# Side-chain swaps in a minibinder against a Streptococcus uberis acetyltransferase

The target is an acetyltransferase (GNAT) family protein from Streptococcus uberis.

Target sequence: MIRKVQISDAPAIKALCRDALGYDADLDLVRQQIEKLCQDPKHHSFVYLDPSTQALLGYVEVEVYDCFYSPTGLNVLGLAVLEDAQGQGIGKQLMTFLEAWARDHAYPFIRLNSALHREDAHAFYQKLGYDGQKLQKRFIKELSVND

Starting minibinder: MSEEEIERMIREELESMTREEQEEHLERKLRIANVALRLLRAGADEEANRAQQEHIRKAIRVLYRILSEKFGPQYRER

Modelled complex:
């Protein structure tokens, strides 16, 4: 079963991000972000629940991708499936749901970046019809913020 | 959801499967449910996810009951 993220999902999402993506954010941060982003019309997120156990087994989150030289589309910020639940088509169901949702909301494309070392993820997206030929280098600079 | 409703849903999942497929499906679902429960229990805010944990525990009990019934007492929960 796929539904929109709720703030009560925060403990499960934190655990899933650590298990599947290697990000171990504080629970308070995860709650604050979900609460804020659930009210943001430019952010959309969905969870996959096992129908009988209600276990949260995966999620996908997107932002509206909008810039001067492109039609408005969606950028995938994250896709995670519980490691022990991988290989059961959950990722495909989430992406298939997202593609249908995007069409219903008149978004003509979905794009994403995947880190170069994530070869299994690359194969997954290619089987779903995503073009992965373009490479990009990530640059980041930490900035000092008062207080 | 009650245990009766959980059991009905799980048995519906099995209707299209061979006996061998049913055992594999139930074992996988049980393993995944246990992992999900362990991850929730390891969280700092156990109170916020208590209802989720209780539902998963109900499902685990139902899974053990069905496995024991269909495939033998080696599946009994301890």
């Amino acid at each position: 079963m796929i539904r929109k993220v709720q703030i009560s999902d925060a403990p499960a999402i934190k655990a899933l991000c650590r298990d599947a993506l290697g990000y171990d954010a504080d629970l308070d941060l995860v709650r604050q972000q979900i609460e804020k982003l659930c009210q943001d019309p430019k952010h959309h997120s969905f969870v996959y629940l096992d129908p009988s156990t209600q276990a949260l087994l995966g999620y996908v989150e997107v932002e509206v991708y909008d810039c001067f030289y492109s039609p408005t589309g969606l950028n995938v910020l994250g896709l995670a499936v519980l490691e022990d639940a991988q290989g059961q088509g959950i990722g495909k169901q989430l992406m298939t749901f997202l593609e249908a949702w995007a069409r219903d909301h008149a978004y003509p494309f979905i794009r994403l970046n995947s880190a170069l070392h994530r070869e299994d993820a690359h194969a997954f997206y290619q089987k779903l019809g995503y073009d992965g030929q373009k490479l990009q280098k990530r640059f980041i600079k930490e900035l000092s913020v008062n207080d | 959801m009650s245990e009766e409703e959980i059991e009905r849903m799980i048995r519906e999942e099995l209707e299209s499967m061979t006996r061998e497929e049913q055992e594999e499906h139930l074992e996988r679902k049980l393993r995944i449910a246990n992992v999900a429960l362990r991850l929730l229990r390891a969280g700092a805010d156990e109170e916020a996810n208590r209802a989720q944990q209780e539902h998963i525990r109900k499902a685990i009990r139902v899974l053990y009951r069905i496995l024991s019934e269909k495939f033998g007492p080696q599946y009994r929960e301890r």

All structures and outcomes here are computed predictions, not measurements.

## Q52S

Q52S likely makes the binder neither tighter nor looser than the reference, the best design so far. In binder helix 3, Gln52 hydrogen-bonds to the backbone of target Ser8, whereas the shorter serine finds no lasting partner. That bond appears dispensable, and the starting design remains the reference.

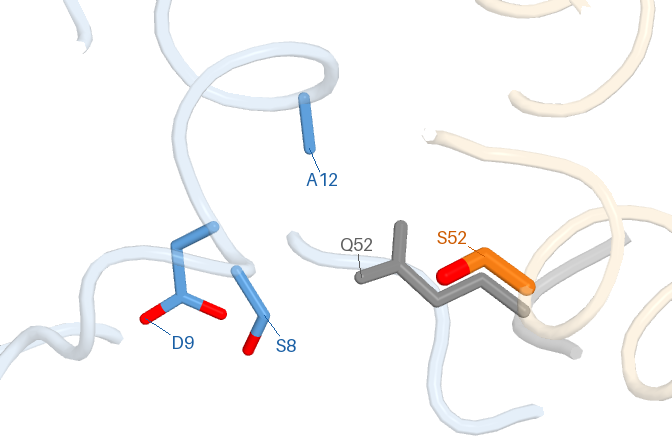
Q52S beside target Ser8, Asp9 and Ala12, with the old side chain gray, the new one orange and target residues blue. These views use one predicted model apiece and draw its polar contacts as dashes; some don't hold up in repeat predictions, and the text doesn't count them.

## N49M

Upon N49M, the complex is predicted to form less readily. Both side chains rest against target Pro11 from a binder loop. Elsewhere, the binder picks up contacts with target Leu27 and Leu82 but gives up those with Ser8 and Ala55, perhaps a poor trade. The swap is dropped.

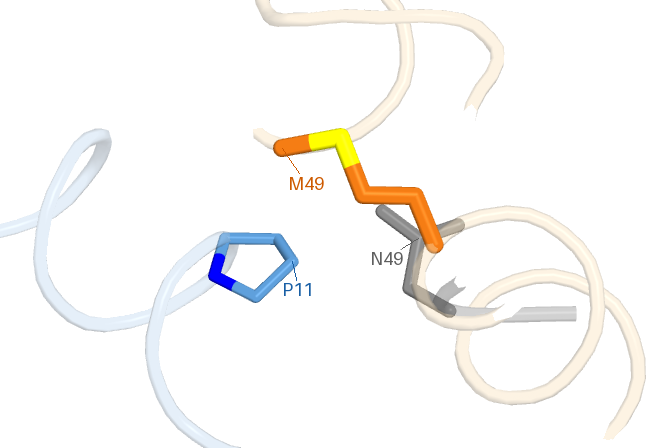
N49M beside target Pro11.

## I56D

Put simply, I56D is expected to make the binder stick much less tightly. Ile56, in binder helix 3, lies against target Ala55, while the aspartate design cannot be placed reliably on the target. Burying a charge against a methyl group is probably costly, and isoleucine stays.

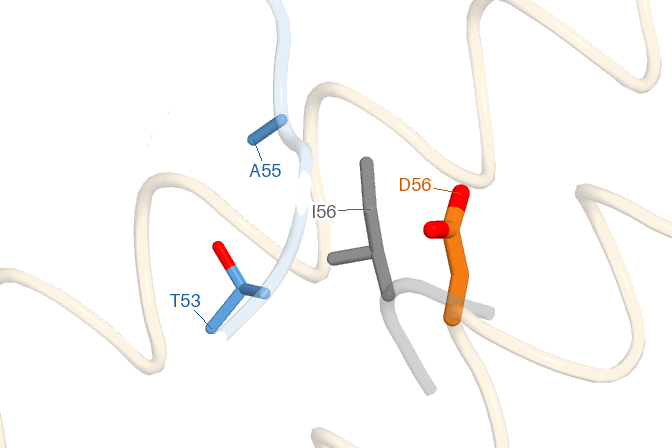
I56D near target Thr53 and Ala55.

## I32R + L40I

Our model suggests that I32R + L40I hinders recognition of the target. In binder helix 2, Ile32 nestles against target Leu57, Asp84 and Ala85. Arginine exchanges the Asp84 contact for a hydrogen bond to target Gln88. Binder Leu40 covers target Pro11 and Ala12, whereas isoleucine only grazes Ala15. Poorer packing at either site could be responsible, and neither swap is kept.

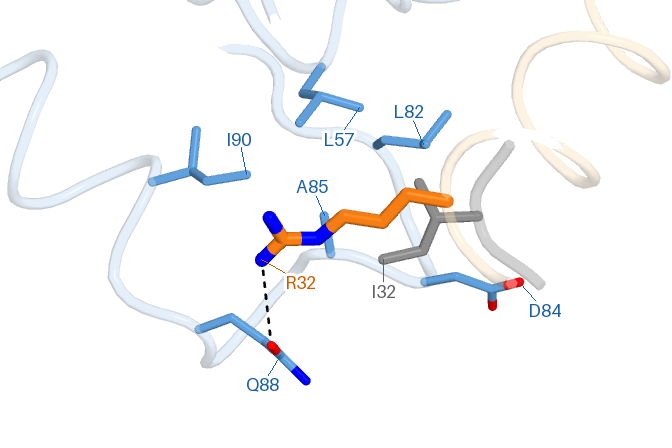
I32R among target Leu57, Leu82, Asp84, Ala85, Gln88 and Ile90.

## R31Y + I32L + I56Y

The predicted verdict on R31Y + I32L + I56Y is affinity-reducing. Binder Tyr31 leans on target Asp84 without arginine's hydrogen bond to its backbone, and binder Leu32 loses touch with that aspartate. Binder Tyr56 keeps the contact with target Ala55 and adds packing and a backbone hydrogen bond at Gln54. Losses around Asp84 may outweigh this gain, though the effects cannot be separated. The reference stands.

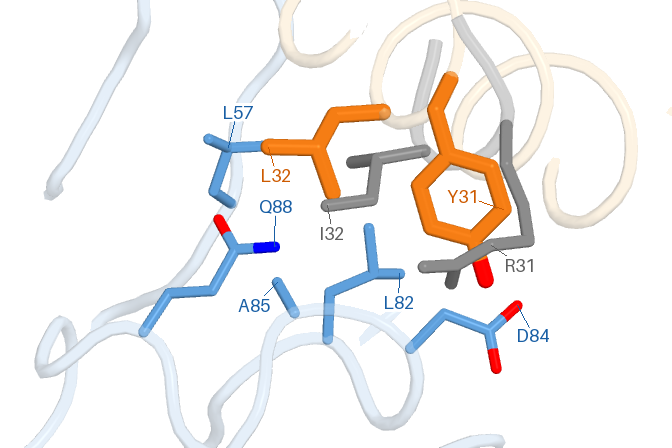
I32L and R31Y near target Leu57, Leu82, Asp84, Ala85 and Gln88.

## M9L + I56F

It would seem that M9L + I56F leaves predicted affinity higher. In binder helix 1, Leu9 retains methionine's contact with target Ser52 but not with Pro51. Binder Phe56 spans target Gln54 and Ala55, where isoleucine met only Ala55. The broad nonpolar ring may suit this loop, but the binder also shifts on the target, and neither swap can take sole credit. This design becomes the reference.

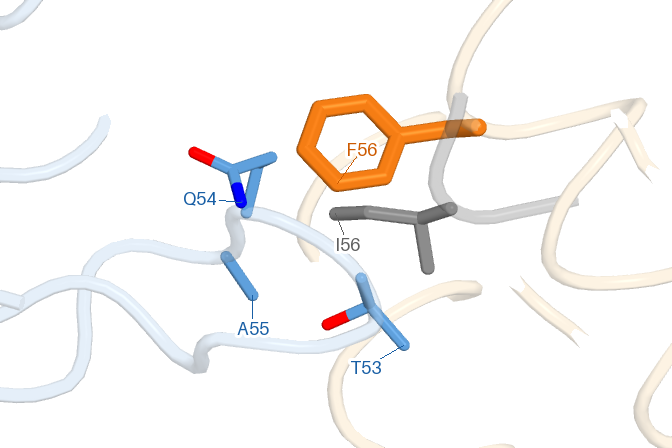
I56F beside target Thr53, Gln54 and Ala55.

## F56H

F56H likely makes the binder far looser than the new reference. Histidine still meets target Ala55 and hydrogen-bonds to the backbone of Thr53, but it loses phenylalanine's contact with Gln54. Together with the aspartate result, this suggests that nonpolar surface matters more here than an added polar bond. Phenylalanine stays.

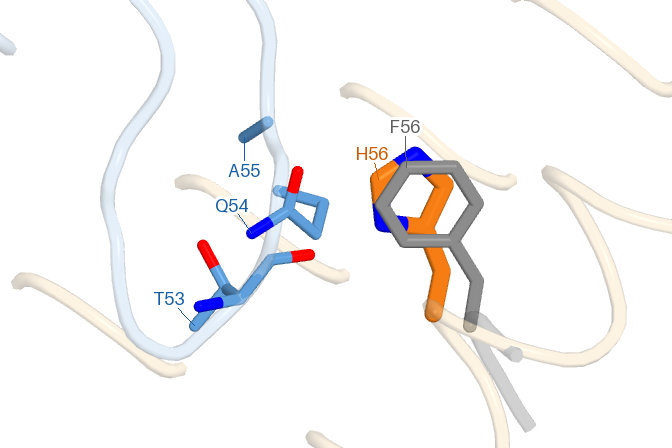
F56H beside target Thr53, Gln54 and Ala55.

## V35Y

With V35Y, the modelled complex forms more readily. In the reference, Val35 of binder helix 2 has no persistent contact with the target. Tyrosine reaches across, laying its ring against target Leu82 and hydrogen-bonding to Arg18 and Asp19. A ring tipped with a hydroxyl seems well matched to this partly greasy, partly charged patch. The swap joins the reference.

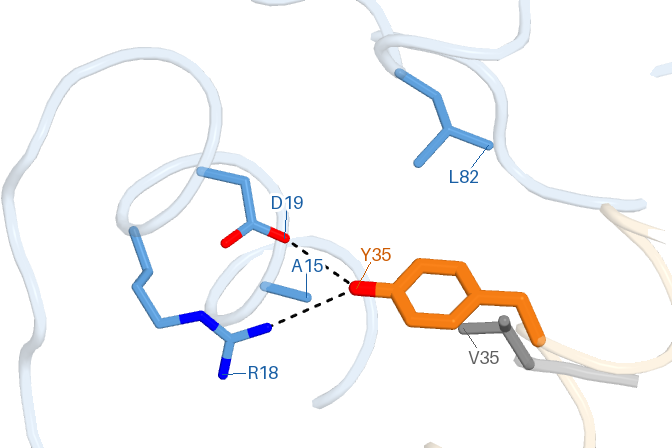
V35Y among target Ala15, Arg18, Asp19 and Leu82.

## K29R

In short, K29R is predicted to loosen the binder's grip greatly. Lys29, in binder helix 2, forms a salt bridge with target Asp50 and a hydrogen bond to Ser52. With arginine, no dependable arrangement of the complex emerges. Since the charge is preserved, the site may need lysine's compact tip, which the reference retains.

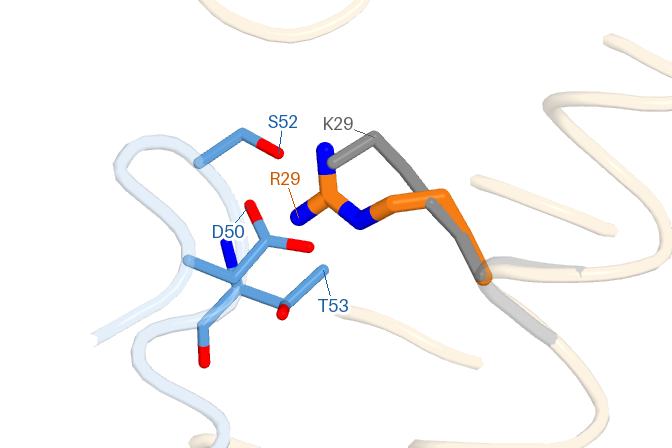
K29R, laid onto the earlier design's pose, near target Asp50, Ser52 and Thr53.

## A44G + H55N + E77Q

Our model suggests that A44G + H55N + E77Q enhances recognition. Binder loop positions 44 and 77 have no stable target contact before or after. In binder helix 3, Asn55 preserves histidine's hydrogen bond to the backbone of target Thr53 but sheds its packing against Thr53 and Gln54. Binder Met1 and Ile10 now reach target Ser52. These contacts do not clearly explain the gain, and all three swaps enter the reference together.

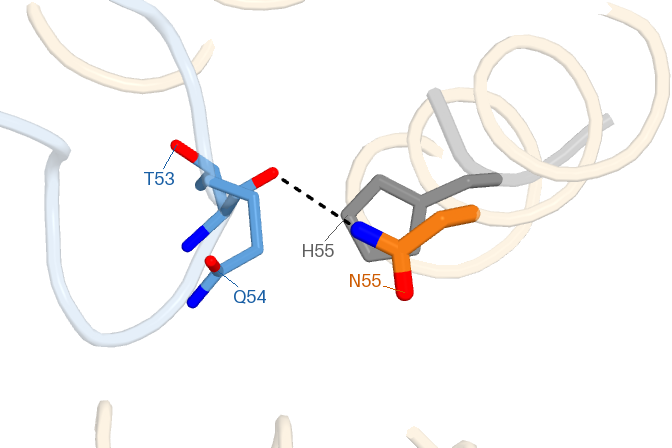
H55N beside target Thr53 and Gln54.

## R19P

R19P is annotated as affinity-neutral in the prediction. Neither arginine nor proline engages the target from this position early in binder helix 2. Proline often disrupts helices but is easier to accommodate near their start, which may explain the tolerance. The reference is unchanged.

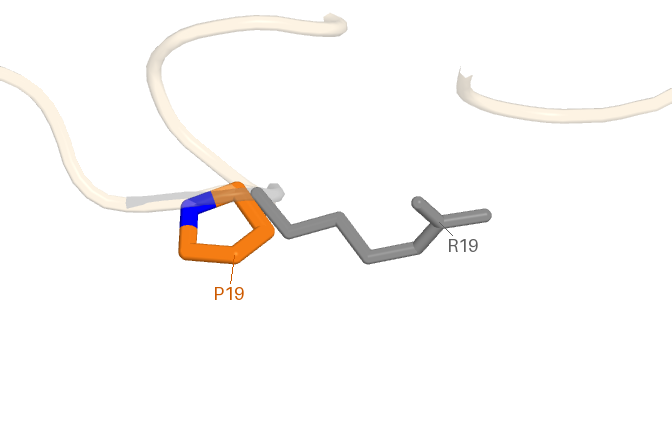
R19P, with no target residue close enough to draw.

## R28K + K29R + D45G

It would seem that R28K + K29R + D45G leaves expected affinity far lower. In the reference, binder Arg28 rests on target Asp84, binder Lys29 holds target Asp50 and Ser52, and binder Asp45 brushes target Arg31. The new design has no trustworthy placement. K29R alone had the same effect, so little can be learned about its companions. None is kept.

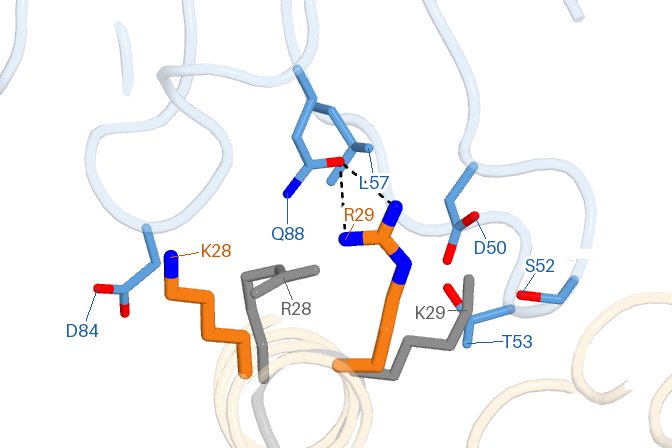
K29R and R28K near target Asp50, Ser52, Thr53, Leu57, Asp84 and Gln88.

## E12A + L14I

E12A + L14I likely leaves binding about as tight as in the reference. Both positions lie in binder helix 1, and neither old nor new side chains hold on to the target. Binder Met1 slips off target Ser52 at no evident cost. The swaps are not carried forward.

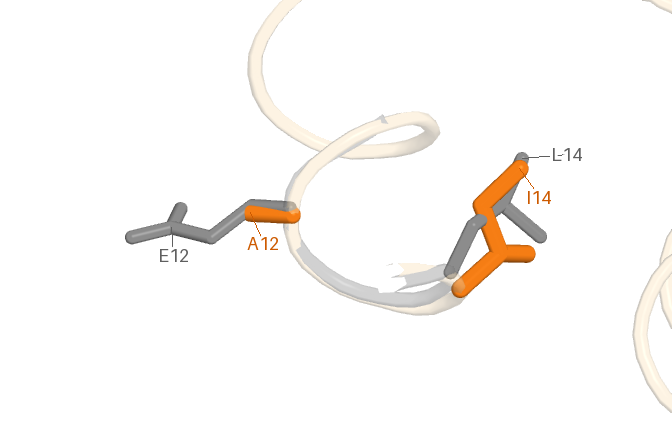
E12A and L14I, with no target residue close enough to draw.

## I6T + L39F + Q52Y

Upon I6T + L39F + Q52Y, the complex is computed to form less readily. Binder position 6 skims target Ser52 either way, and binder Tyr52 loses glutamine's faint contact with target Ser8. Binder Phe39 touches target Ala12 as well as leucine's partner, Ala15. However, hydrogen bonds from binder Tyr35 to target Arg18 and from the binder's Gly43 backbone to target Arg31 disappear. The larger ring may disturb its neighbors, though no design tests it alone. The reference holds.

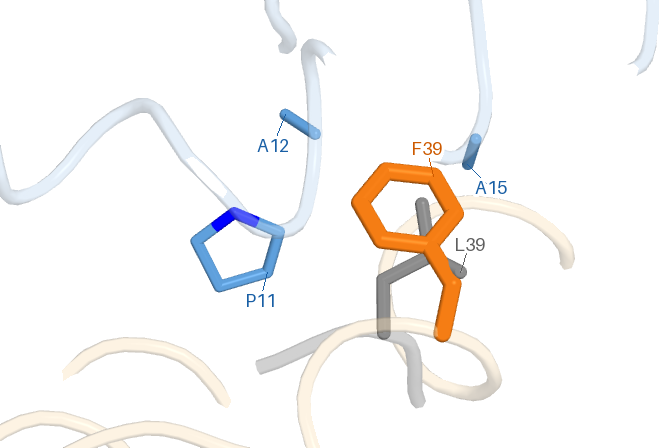
L39F beside target Pro11, Ala12 and Ala15.

## I6Y + K29H + A59Q

Put simply, I6Y + K29H + A59Q is predicted to make the binder stick far less tightly. The swaps replace the binder's light Ile6 contact with target Ser52, its Lys29 bonds to Asp50 and Ser52, and its Ala59 contact with Thr53. The resulting complex is too uncertain to interpret. Histidine, shorter and mostly uncharged, is a plausible culprit, but the two enlarged side chains could also crowd this target loop. All are discarded.

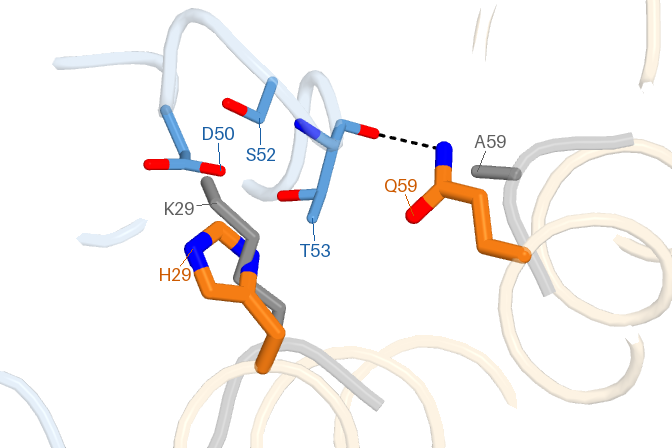
K29H and A59Q near target Asp50, Ser52 and Thr53.

## Y35V + G44D + N55Q

Our model suggests that Y35V + G44D + N55Q hinders recognition. Returning binder position 35 to valine removes the contacts with target Arg18, Asp19 and Leu82, consistent with tyrosine's earlier benefit. Binder Gln55 loses asparagine's bond to the backbone of target Thr53. Binder Asp44, like glycine, finds no partner, while neighboring Gly43 lets go of target Arg31. Each loss may contribute, and the reference stays.

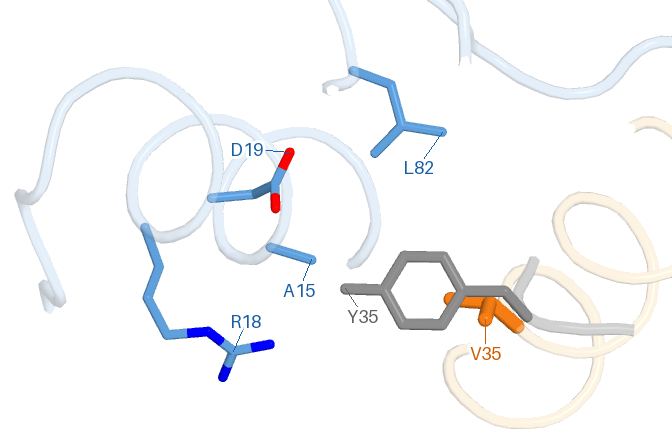
Y35V among target Ala15, Arg18, Asp19 and Leu82.

## K29L + Y35K

The computed label for K29L + Y35K is strongly affinity-reducing. Binder Leu29 cannot make lysine's polar bonds and only grazes target Asp50 and Ser52. Binder Lys35 forms a salt bridge with target Asp19 but gives up tyrosine's contacts with Arg18 and Leu82. The new ion pair apparently cannot make up for these losses, and neither swap is kept.

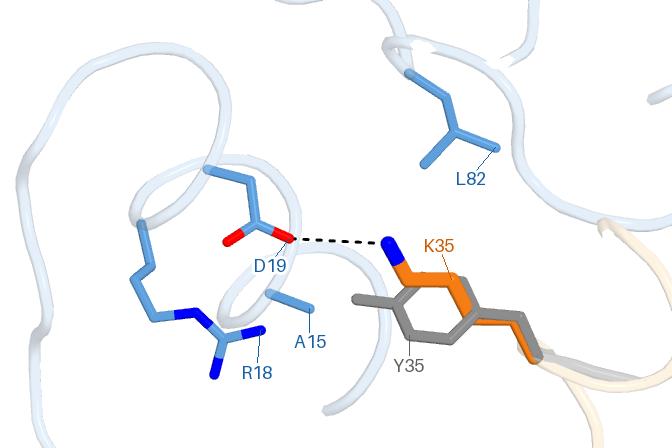
Y35K among target Ala15, Arg18, Asp19 and Leu82.

## E15A

It would seem that E15A leaves predicted affinity about where it was. Neither glutamate nor alanine contacts the target consistently from this spot in binder helix 1. Binder Met1 again leaves target Ser52, suggesting that this contact matters little. The reference is unchanged.

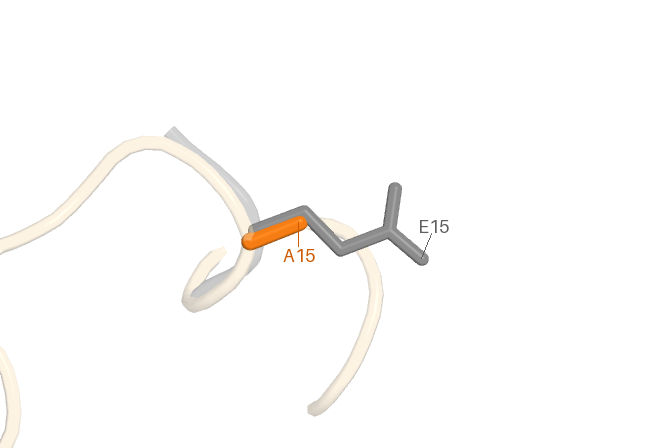
E15A, with no target residue close enough to draw.

## What this target wants from a binder

The best design carries M9L + V35Y + A44G + H55N + I56F + E77Q. It is predicted to bind far better than the starting design, with a confidently modelled interface.

Final sequence: MSEEEIERLIREELESMTREEQEEHLERKLRIANYALRLLRAGGDEEANRAQQENFRKAIRVLYRILSEKFGPQYRQR

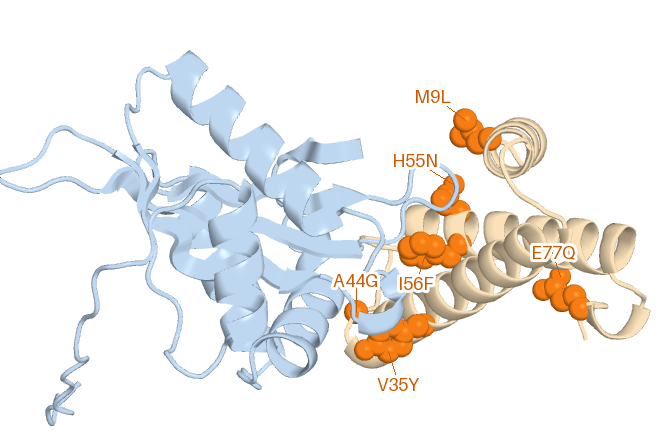
The whole final complex, with the target pale blue, the binder pale orange and side chains that differ from the start as orange spheres.

Along the target loop from Asp50 to Ala55, the predictions favor lysine at binder position 29 to engage Asp50 and Ser52, and a large nonpolar side chain such as Phe56 over Gln54 and Ala55. Binder Asn55 bonds to the backbone of target Thr53, with the small Ala59 nearby.

On binder helix 2, they favor Tyr35 for reaching target Arg18, Asp19 and Leu82. They also support keeping binder Ile32 against target Leu57, Leu82, Asp84 and Ala85, Arg31 paired with target Asp84, and Leu39 on target Ala15, although these three were changed only in combinations.

The tested swaps at binder positions 12, 14, 15 and 19, away from the interface, make little predicted difference. The predictions argue against replacing binder Lys29, even with arginine, against aspartate or histidine at position 56, and against trading close packing for a new polar bond.